Client: The target is CDP-paratose 2-epimerase from Verrucomicrobiota: MHHLKQSQTLPVDRKVLWEFISVPQNLNKITPPDMAFEIIGEPPEKTYAGLLLEYRVKVPLLGWSTWLTEIKYVEEGVSFMDEQRVGPYKLWLHTHKLEDINGGTRMTDDIRYLVPFGPIGLLANAVFVGRTLRRIFDYRRVKMEEIFGKAK

The starting minibinder is: DDDEKDKKYIRFIIDAGTALLKAAKKMKKEGKLHNPADLVAGLDEETVEKVEIGYMAMYQLQERLKKRASQ

Predicted structure:
């Protein structure tokens, strides 16, 4: 089981951040363009517990792949978890949490995941999955600062 | 058709495995492979890309097989 946990502090109120991250289509604004996704069907106005997000991702040389995420454990203004129901991971649990701090809000991404295919999956994680996740969250950090400002 | 798509995915999987084995054998001959971390650190960009494509092809092929089994 792999565990990735990252935090970022932003100089805005927790409620402002919540209104942004709780709208699923806003995730594309903070996702690398070559990894952008398309929500299938009517985009939801905001996330809620039990929401099923069906979306497709273009995979180089392989075409479109359809993934399904369930939103769980929503605490309004504070946290929610997205769980992969259909996708390339054996397990994917991603908790988004917002915490008040002096001068702003701390945003935490807590990810627990398993890569399928046994030993091949362990190698895939070491070769590319870990660095791909780092690239996504580094991009997100920069974009969030562009939108909401730098702390300090 | 289905058979053509399956063969394409299998080819990508084989290409990934072939690239990994080729890299491992080369590093072993050069005396540069003492633990698994050496292999990962020694892979060139082309091989990393082939591994990623092969991984995604395995997932997509698995999903295609599941879909047929449920029909």
């Amino acid at each position: 089981m792999h565990h990735l946990k990252q935090s970022q502090t932003l100089p805005v109120d927790r409620k402002v951040l919540w209104e942004f991250i709780s709208v699923p289509q806003n995730l594309n604004k903070i996702t690398p363009p070559d990894m952008a996704f398309e929500i299938i069907g009517e985009p939801p106005e905001k996330t809620y517990a039990g929401l099923l997000l069906e979306y497709r991702v273009k995979v180089p040389l392989l075409g479109w792949s359809t993934w399904l995420t369930e939103i769980k454990y929503v605490e309004e203004g504070v946290s929610f978890m997205d769980e992969q129901r259909v996708g390339p991971y054996k397990l994917w649990l991603h908790t988004h949490k917002l915490e008040d701090i002096n001068g702003g809000t701390r945003m935490t991404d807590d990810i627990r995941y398993l890569v399928p295919f046994g030993p091949i999956g362990l190698l895939a994680n070491a070769v590319f999955v870990g660095r791909t996740l780092r690239r996504i969250f580094d991009y997100r950090r920069v974009k969030m600062e562009e939108i909401f400002g730098k702390a300090k | 058709d289905d058979d053509e798509k399956d063969k394409k995915y299998i080819r990508f999987i084989i290409d990934a495995g072939t690239a990994l084995l080729k890299a491992a054998k080369k590093m072993k001959k050069e005396g540069k492979l003492h633990n698994p971390a050496d292999l990962v650190a020694g892979l060139d960009e082309e091989t990393v890309e082939k591994v990623e494509i092969g991984y995604m092809a395995m997932y997509q092929l698995q999903e295609r097989l599941k879909k047929r089994a449920s029909q």

What is the site like?

Consultant: It is largely hydrophobic. The target offers a helical stretch from Ile120 to Arg131, a strand-and-loop segment from Val59 to Ser65, and loops at Gly87–Pro88 and Val115–Phe117. Every structure and binding effect I describe is computed, not measured. Each trial edits the parent sequence, the best binder so far. At first that is the starting design, which has no reliable predicted pose.

Client: Should I expect Gly54→Ala, Gln60→Asn and Glu63→Gln to boost binding?

Consultant: No, expect no change. These modest helix 3 edits leave the binder without a settled position, so there are no contacts to compare. The parent sequence stays.

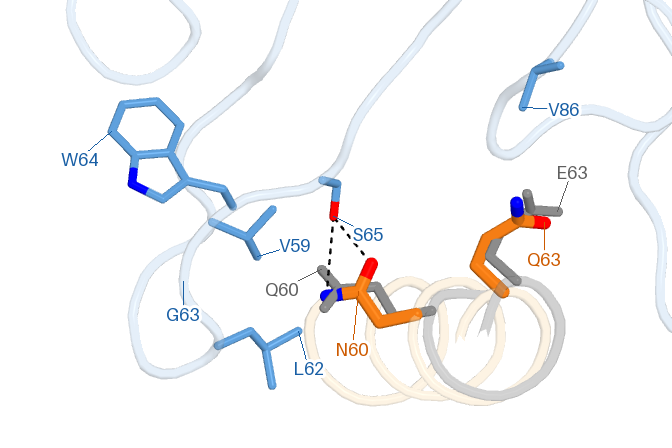
Gln60→Asn and Glu63→Gln near target Val59, Leu62 and Trp64, with old side chains gray, new ones orange and target residues blue. These views use one predicted model apiece and draw its polar contacts as dashes; the text goes by what most predictions agree on, which may be fewer bonds.

Client: Can you tell me whether Tyr55→Phe with Met58→Leu damages the interface?

Consultant: No, it likely benefits binding greatly. Helix 3 now docks, with Phe55 against target Val115, Pro116, Phe117, Ile120, Ala124 and Phe128, and Leu58 against target Phe117. Dropping a hydroxyl and a flexible side chain plausibly suits this greasy surface, though neither edit is isolated. This becomes the parent sequence.

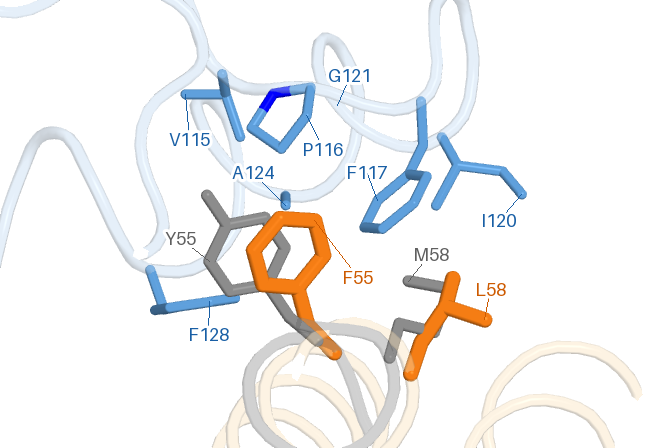
Tyr55→Phe and Met58→Leu among target Val115, Phe117, Ile120 and Phe128.

Client: Might the Pro36→Phe, Glu49→Lys variant bind more poorly?

Consultant: Yes, much poorer binding is expected. Neither Pro36 in helix 2 nor Glu49 in helix 3 holds a steady target contact, yet the variant has no dependable pose. The contacts don't explain it, and both edits are dropped.

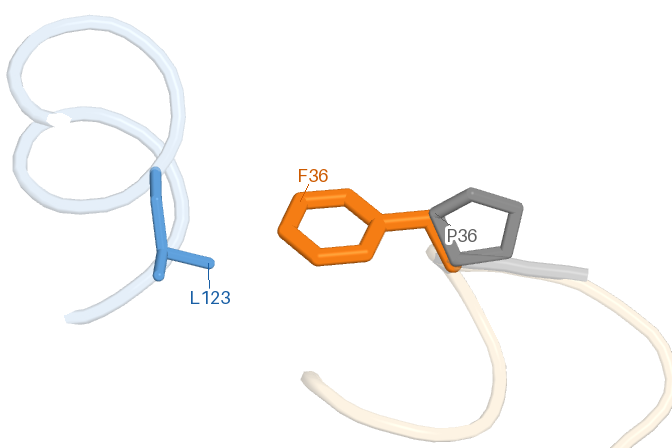
Pro36→Phe near target Leu123, with the variant laid onto the earlier design's pose.

Client: What do Tyr9→Phe, Val48→Leu, Glu52→Asp and Gln62→Thr do to affinity?

Consultant: They lower predicted affinity sharply. The original residues touch target Leu62, Val127, Phe128 and Phe117, respectively, and the variant no longer docks convincingly. Small changes in reach and branching may add up across the interface. None is kept.

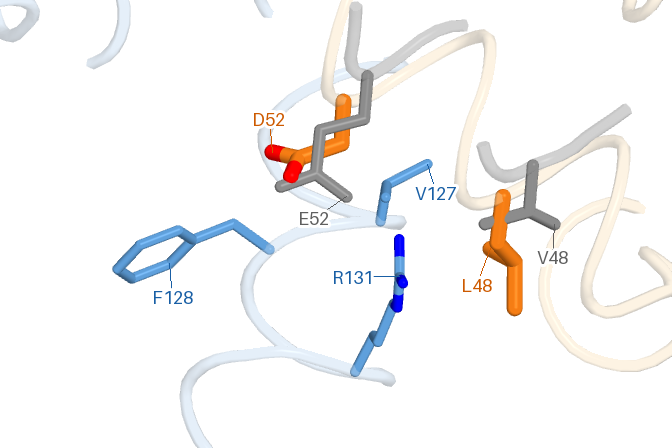
Val48→Leu and Glu52→Asp near target Val127, Phe128 and Arg131.

Client: Do Phe55→Tyr, Leu58→Met, Gln60→Met and Gln62→Ser hurt binding?

Consultant: Yes, they likely hurt, so the parent sequence stands. Tyr55 loses target Ile120, which Met58 picks up, and Ser62 still meets target Phe117. Met60 rests on target Val59 and Leu62, where Gln60 only grazes. Binder Tyr9 gains a hydrogen bond to the target's Leu62 backbone, while binder Ile53 leaves target Leu61. The pose survives restoring Tyr55 and Met58, so neither rules out docking.

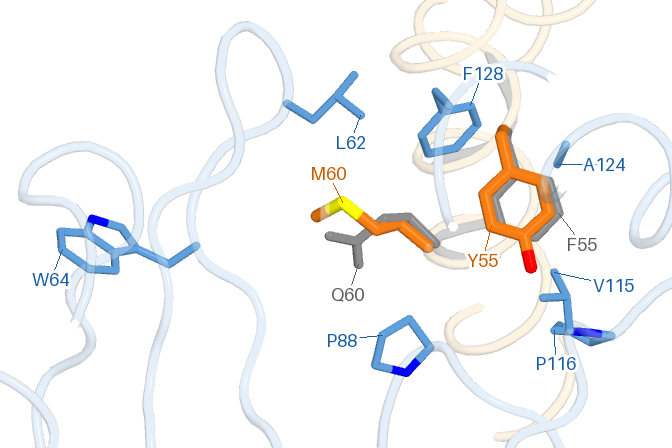
Phe55→Tyr and Gln60→Met with target Leu62, Trp64, Val115 and Phe128.

Client: Should I expect a boost from Phe12→Glu, Leu43→Ile, Glu52→Val and Leu58→Met?

Consultant: No, expect a steep decline, and the edits are discarded. Phe12 in helix 1 covers target Leu61 and Leu62, while the loop residue Leu43, Glu52 and Leu58 meet target Val127, Phe128 and Phe117. No clear pose remains. A charge against the leucines is one plausible cause.

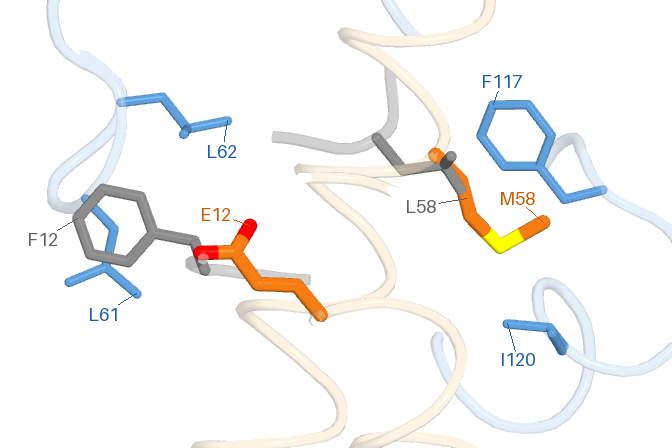
Leu58→Met and Phe12→Glu with target Leu61, Leu62, Phe117 and Ile120.

Client: Can you tell me whether Val51→Asp, Glu52→Trp and Tyr59→Thr damage the interface?

Consultant: Yes, binding likely suffers badly, and docking becomes uncertain. Val51 lies on target Val127 and Phe128, an awkward place for a carboxylate, and Trp52 adds bulk where Glu52 meets that phenylalanine. Binder Tyr59 hydrogen-bonds to the target's Gly87 backbone and touches its Pro88 and Phe117, a span threonine probably cannot cover. The parent sequence stays.

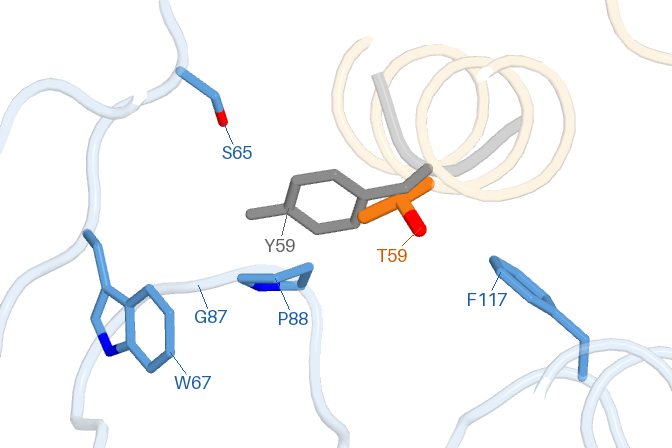
Tyr59→Thr near target Gly87, Pro88 and Phe117.

Client: Might Lys8→Ile, Ile53→Ala, Phe55→Met and Leu58→Phe give poorer binding?

Consultant: Yes, far poorer binding is expected, with no trustworthy pose, so none carries forward. Isoleucine cannot make Lys8's side-chain hydrogen bond to the target's Leu61 backbone, and alanine offers that leucine less surface than Ile53. The other edits reshape the pair lying on target Phe117. Any could contribute.

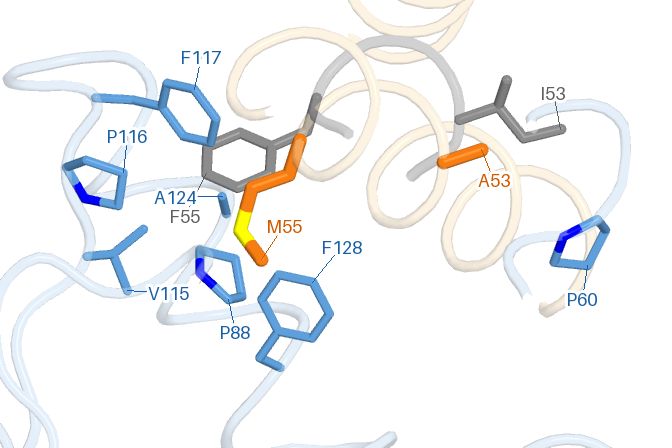
Phe55→Met and Ile53→Ala with target Pro60, Val115, Phe117 and Phe128.

Client: What do Val51→Thr, Ile53→Val, Phe55→Arg and Leu58→Tyr do to affinity?

Consultant: They greatly lower it in the predictions, and the binder loses its defined position. All four alter hydrophobic contacts on helix 3. Arg55 is a natural suspect, since it brings charge to the patch between target Val115 and Phe128, but it isn't isolated. The set is dropped.

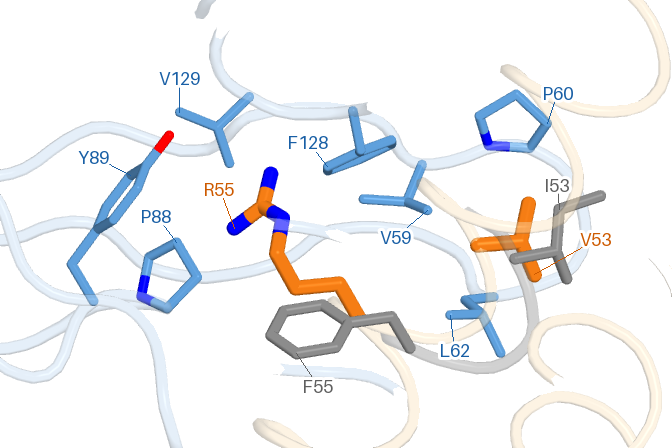
Phe55→Arg and Ile53→Val with target Pro60, Leu62, Pro88 and Phe128.

Client: Do Leu20→Phe and Ile53→Leu hurt binding?

Consultant: Yes, they likely hurt, and neither is kept. Phe20 in helix 1 leans on target Leu123, which Leu20 only brushes, and Leu53 reaches target Leu62 as well as Leu61. However, binder Phe12 loses target Leu61. The added contacts may disturb an existing fit.

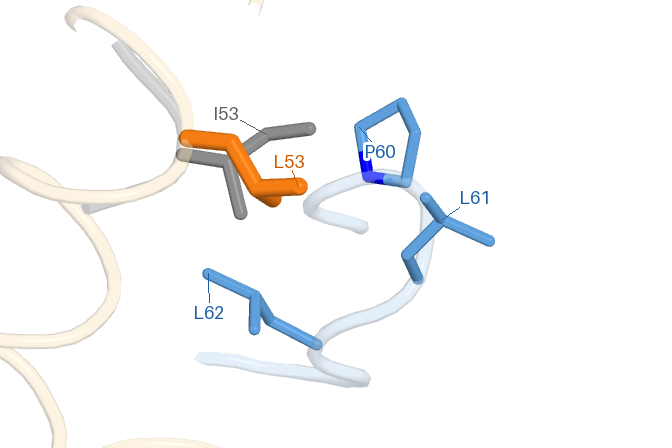
Ile53→Leu beside target Pro60, Leu61 and Leu62.

Client: Should I expect Phe55→Tyr, Met56→Trp and Gln60→Phe to boost binding?

Consultant: No, expect little change, so the parent sequence stays. Trp56 keeps Met56's contacts with target Val59 and Pro88 and adds target Trp67. Phe60 settles along target Val59 and Leu62 through Ser65. But Tyr55 gives up target Pro116 and Ile120, and binder Val51 leaves target Phe128. Gains and losses may cancel.

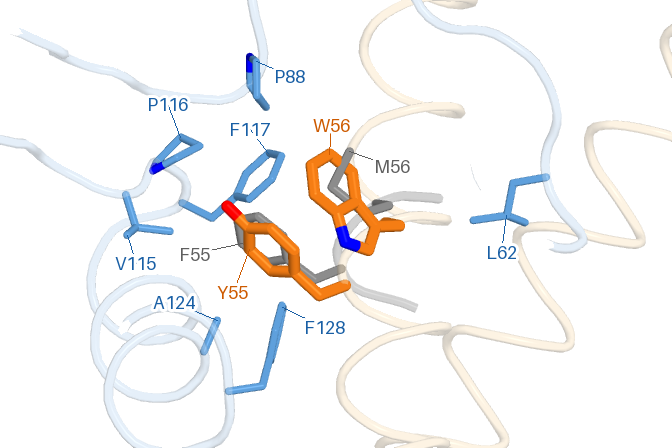
Phe55→Tyr and Met56→Trp with target Pro88, Val115, Phe117 and Phe128.

Client: Can you tell me whether Glu52→Leu, Ile53→Leu, Phe55→Leu and Gln62→Asp damage the interface?

Consultant: Yes, binding likely suffers severely, and no pose is dependable. The original residues touch target Phe128, Leu61 and Phe117, among others. Leu55 may fill less of the patch than a ring does, and Asp62 brings charge toward target Phe117. All are set aside.

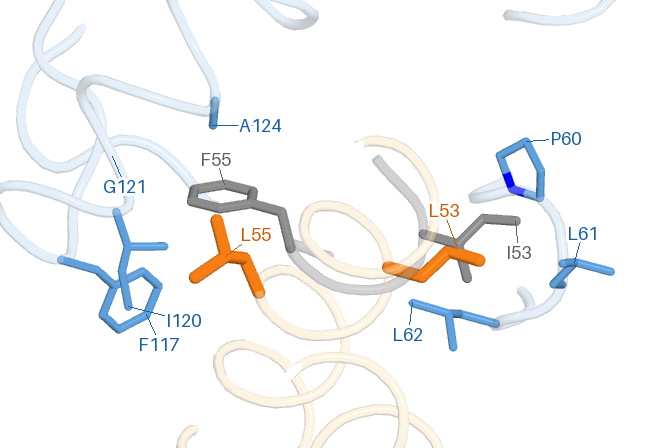
Phe55→Leu and Ile53→Leu with target Leu61, Phe117, Ile120 and Ala124.

Client: Might the Phe12→His, Lys25→Glu, Val48→Ile, Gln60→Phe variant bind more poorly?

Consultant: No; it should bind better, and it becomes the parent sequence. Phe60 replaces a glancing contact with packing along target Val59 and Leu62 through Ser65, while Ile48 keeps target Val127 and adds Arg131. His12 retains target Leu62 but not Leu61, binder Met56 loses target Pro88, and position 25 stays out of contact. Fuller packing at 48 and 60 may explain the gain, although Phe60 also appears in an earlier neutral trial.

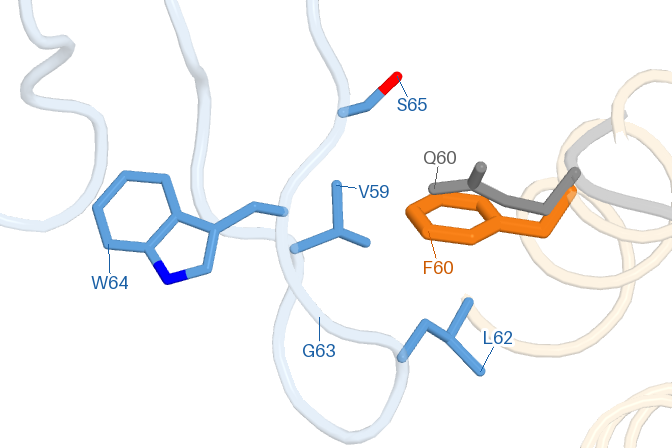
Gln60→Phe against target Val59, Leu62, Gly63, Trp64 and Ser65.

Client: What do Asp3→Glu, Thr47→Val and Met56→Tyr do to affinity?

Consultant: Nothing meaningful; predicted affinity holds steady, and they aren't kept. Positions 3 and 47 have no lasting target contact. Tyr56 extends from target Val59 to Pro88 and Phe128. Binder Ile53 gains target Leu62, and target Ile120 passes from binder Phe55 to Leu58, with no net benefit.

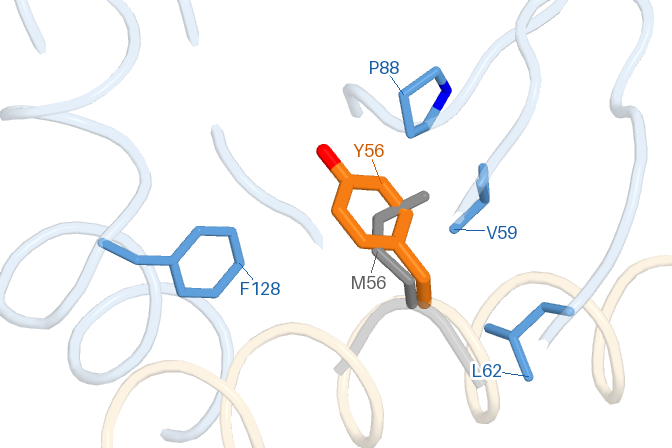
Met56→Tyr among target Val59, Pro88 and Phe128.

Client: Do Pro36→Phe, Ala37→Glu, Gln62→His and Arg64→His hurt binding?

Consultant: No, they likely help, and they join the parent sequence. Unlike proline, Phe36 lies on target Leu123 and Ala126, plausibly giving helix 2 another hydrophobic foothold. His62 keeps target Phe117, binder Leu58 gains target Ile120, and positions 37 and 64 remain out of contact. Phe36 fares poorly in the earlier trial with Lys49, so context seems to matter.

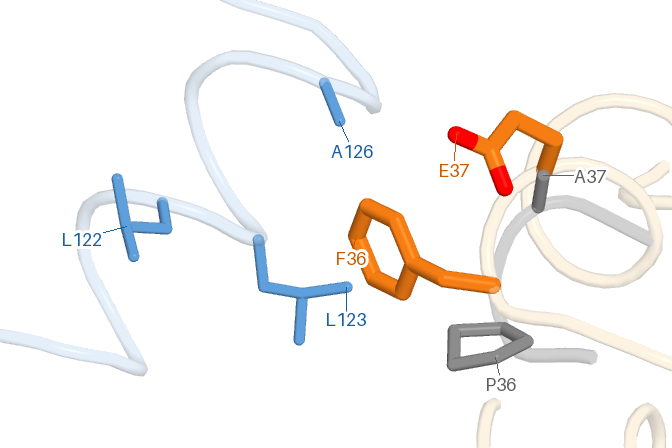
Pro36→Phe and Ala37→Glu near target Leu122, Leu123 and Ala126.

Client: Should I expect a boost from Asp3→Glu with Met56→Tyr?

Consultant: No, expect no change, and the parent sequence stands. Position 3 remains off the interface. Tyr56 again adds target Pro88 and Phe128, while binder Phe55 loses target Ile120. The neighboring rings may simply trade contacts.

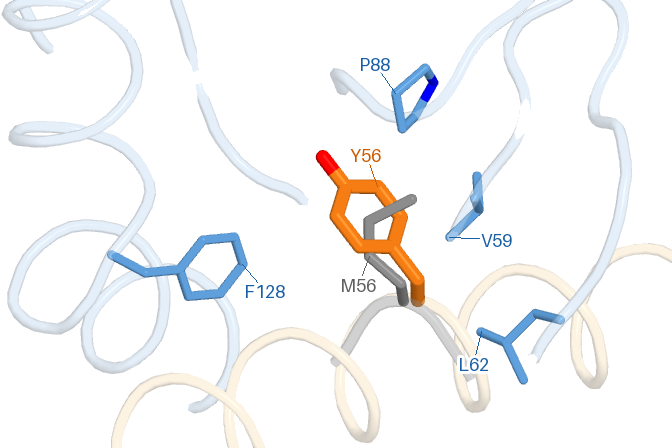
Met56→Tyr with target Val59, Leu62, Pro88 and Phe128.

Client: Can you tell me whether Leu39→Phe, Glu49→Lys and Met56→Tyr damage the interface?

Consultant: No, they likely benefit binding, and all carry forward. Tyr56 makes the same trade as in its neutral trials. That suggests a role for Phe39 in helix 2, Lys49 in helix 3 or the combination, but neither position steadily touches the target, so the contacts leave the gain unexplained.

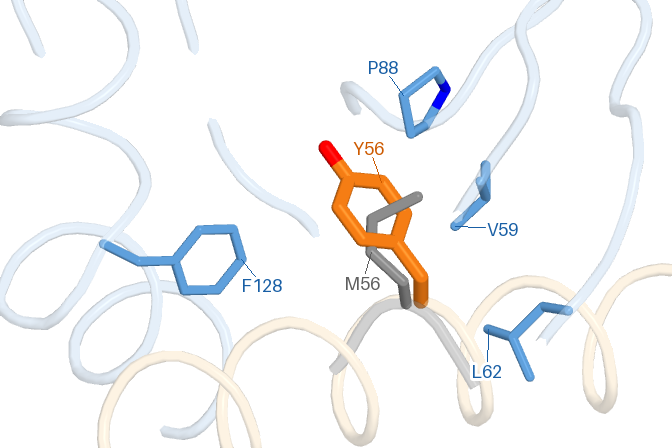
Met56→Tyr near target Val59, Pro88 and Phe128.

Client: Might Phe36→Asp with Glu45→Asp give poorer binding?

Consultant: Yes, poorer binding is expected, so both are dropped. Asp36 gives up the ring's packing on target Leu123 and Ala126. Glu45 in helix 3 forms a salt bridge with target Arg131 that Asp45 lacks, presumably because it is shorter. Either loss could matter.

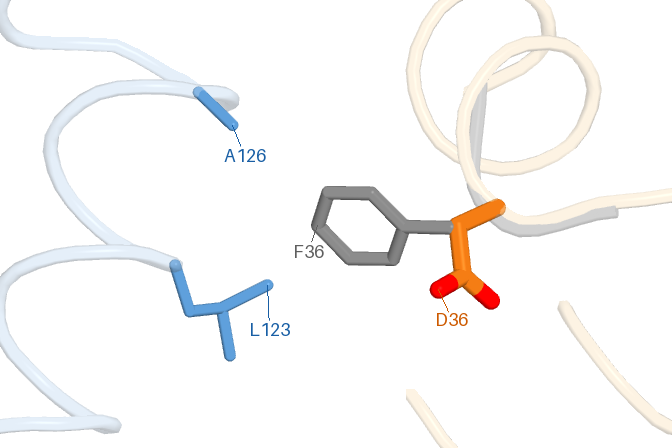
Phe36→Asp near target Leu123 and Ala126.

Client: Which design is best overall?

Consultant: The parent sequence that emerges from Leu39→Phe, Glu49→Lys and Met56→Tyr. It has a confidently modelled interface and is predicted to bind far better than the start: DDDEKDKKYIRHIIDAGTALLKAAEKMKKEGKLHNFEDFVAGLDEETIKKVEIGFYALYFLHEHLKKRASQ

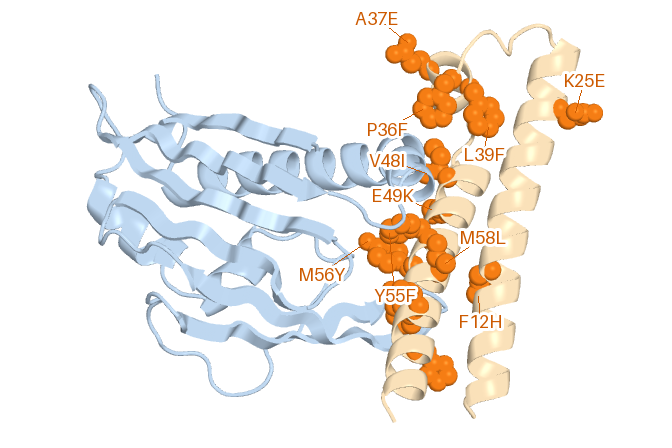
The final complex, with the target pale blue, the binder pale orange and side chains that differ from the start as orange spheres.

Client: What does this target want from a binder?

Consultant: The predictions favor a broad hydrophobic face centered on helix 3. Phe55 and Leu58 cover the patch around target Phe117, with His62 alongside, and Ile48 and Val51 meet target Val127. Aromatics at binder positions 56, 59 and 60 span target Val59, Pro88 and Leu62. Binder Tyr9, His12 and Ile53 hold the target's Leu61–Leu62 segment, while Phe36, Val40 and Leu43 line its helix.

They also favor polar side chains with enough reach: binder Lys8 and Tyr59 for backbone hydrogen bonds, and Glu45 for target Arg131.

They disfavor variants that put charge at binder positions 12, 36, 51 or 55, remove the ring at 55, or replace Glu52 or Ile53. Those edits all come in groups, so individual blame is uncertain, and extra contacts alone do not guarantee better predicted binding.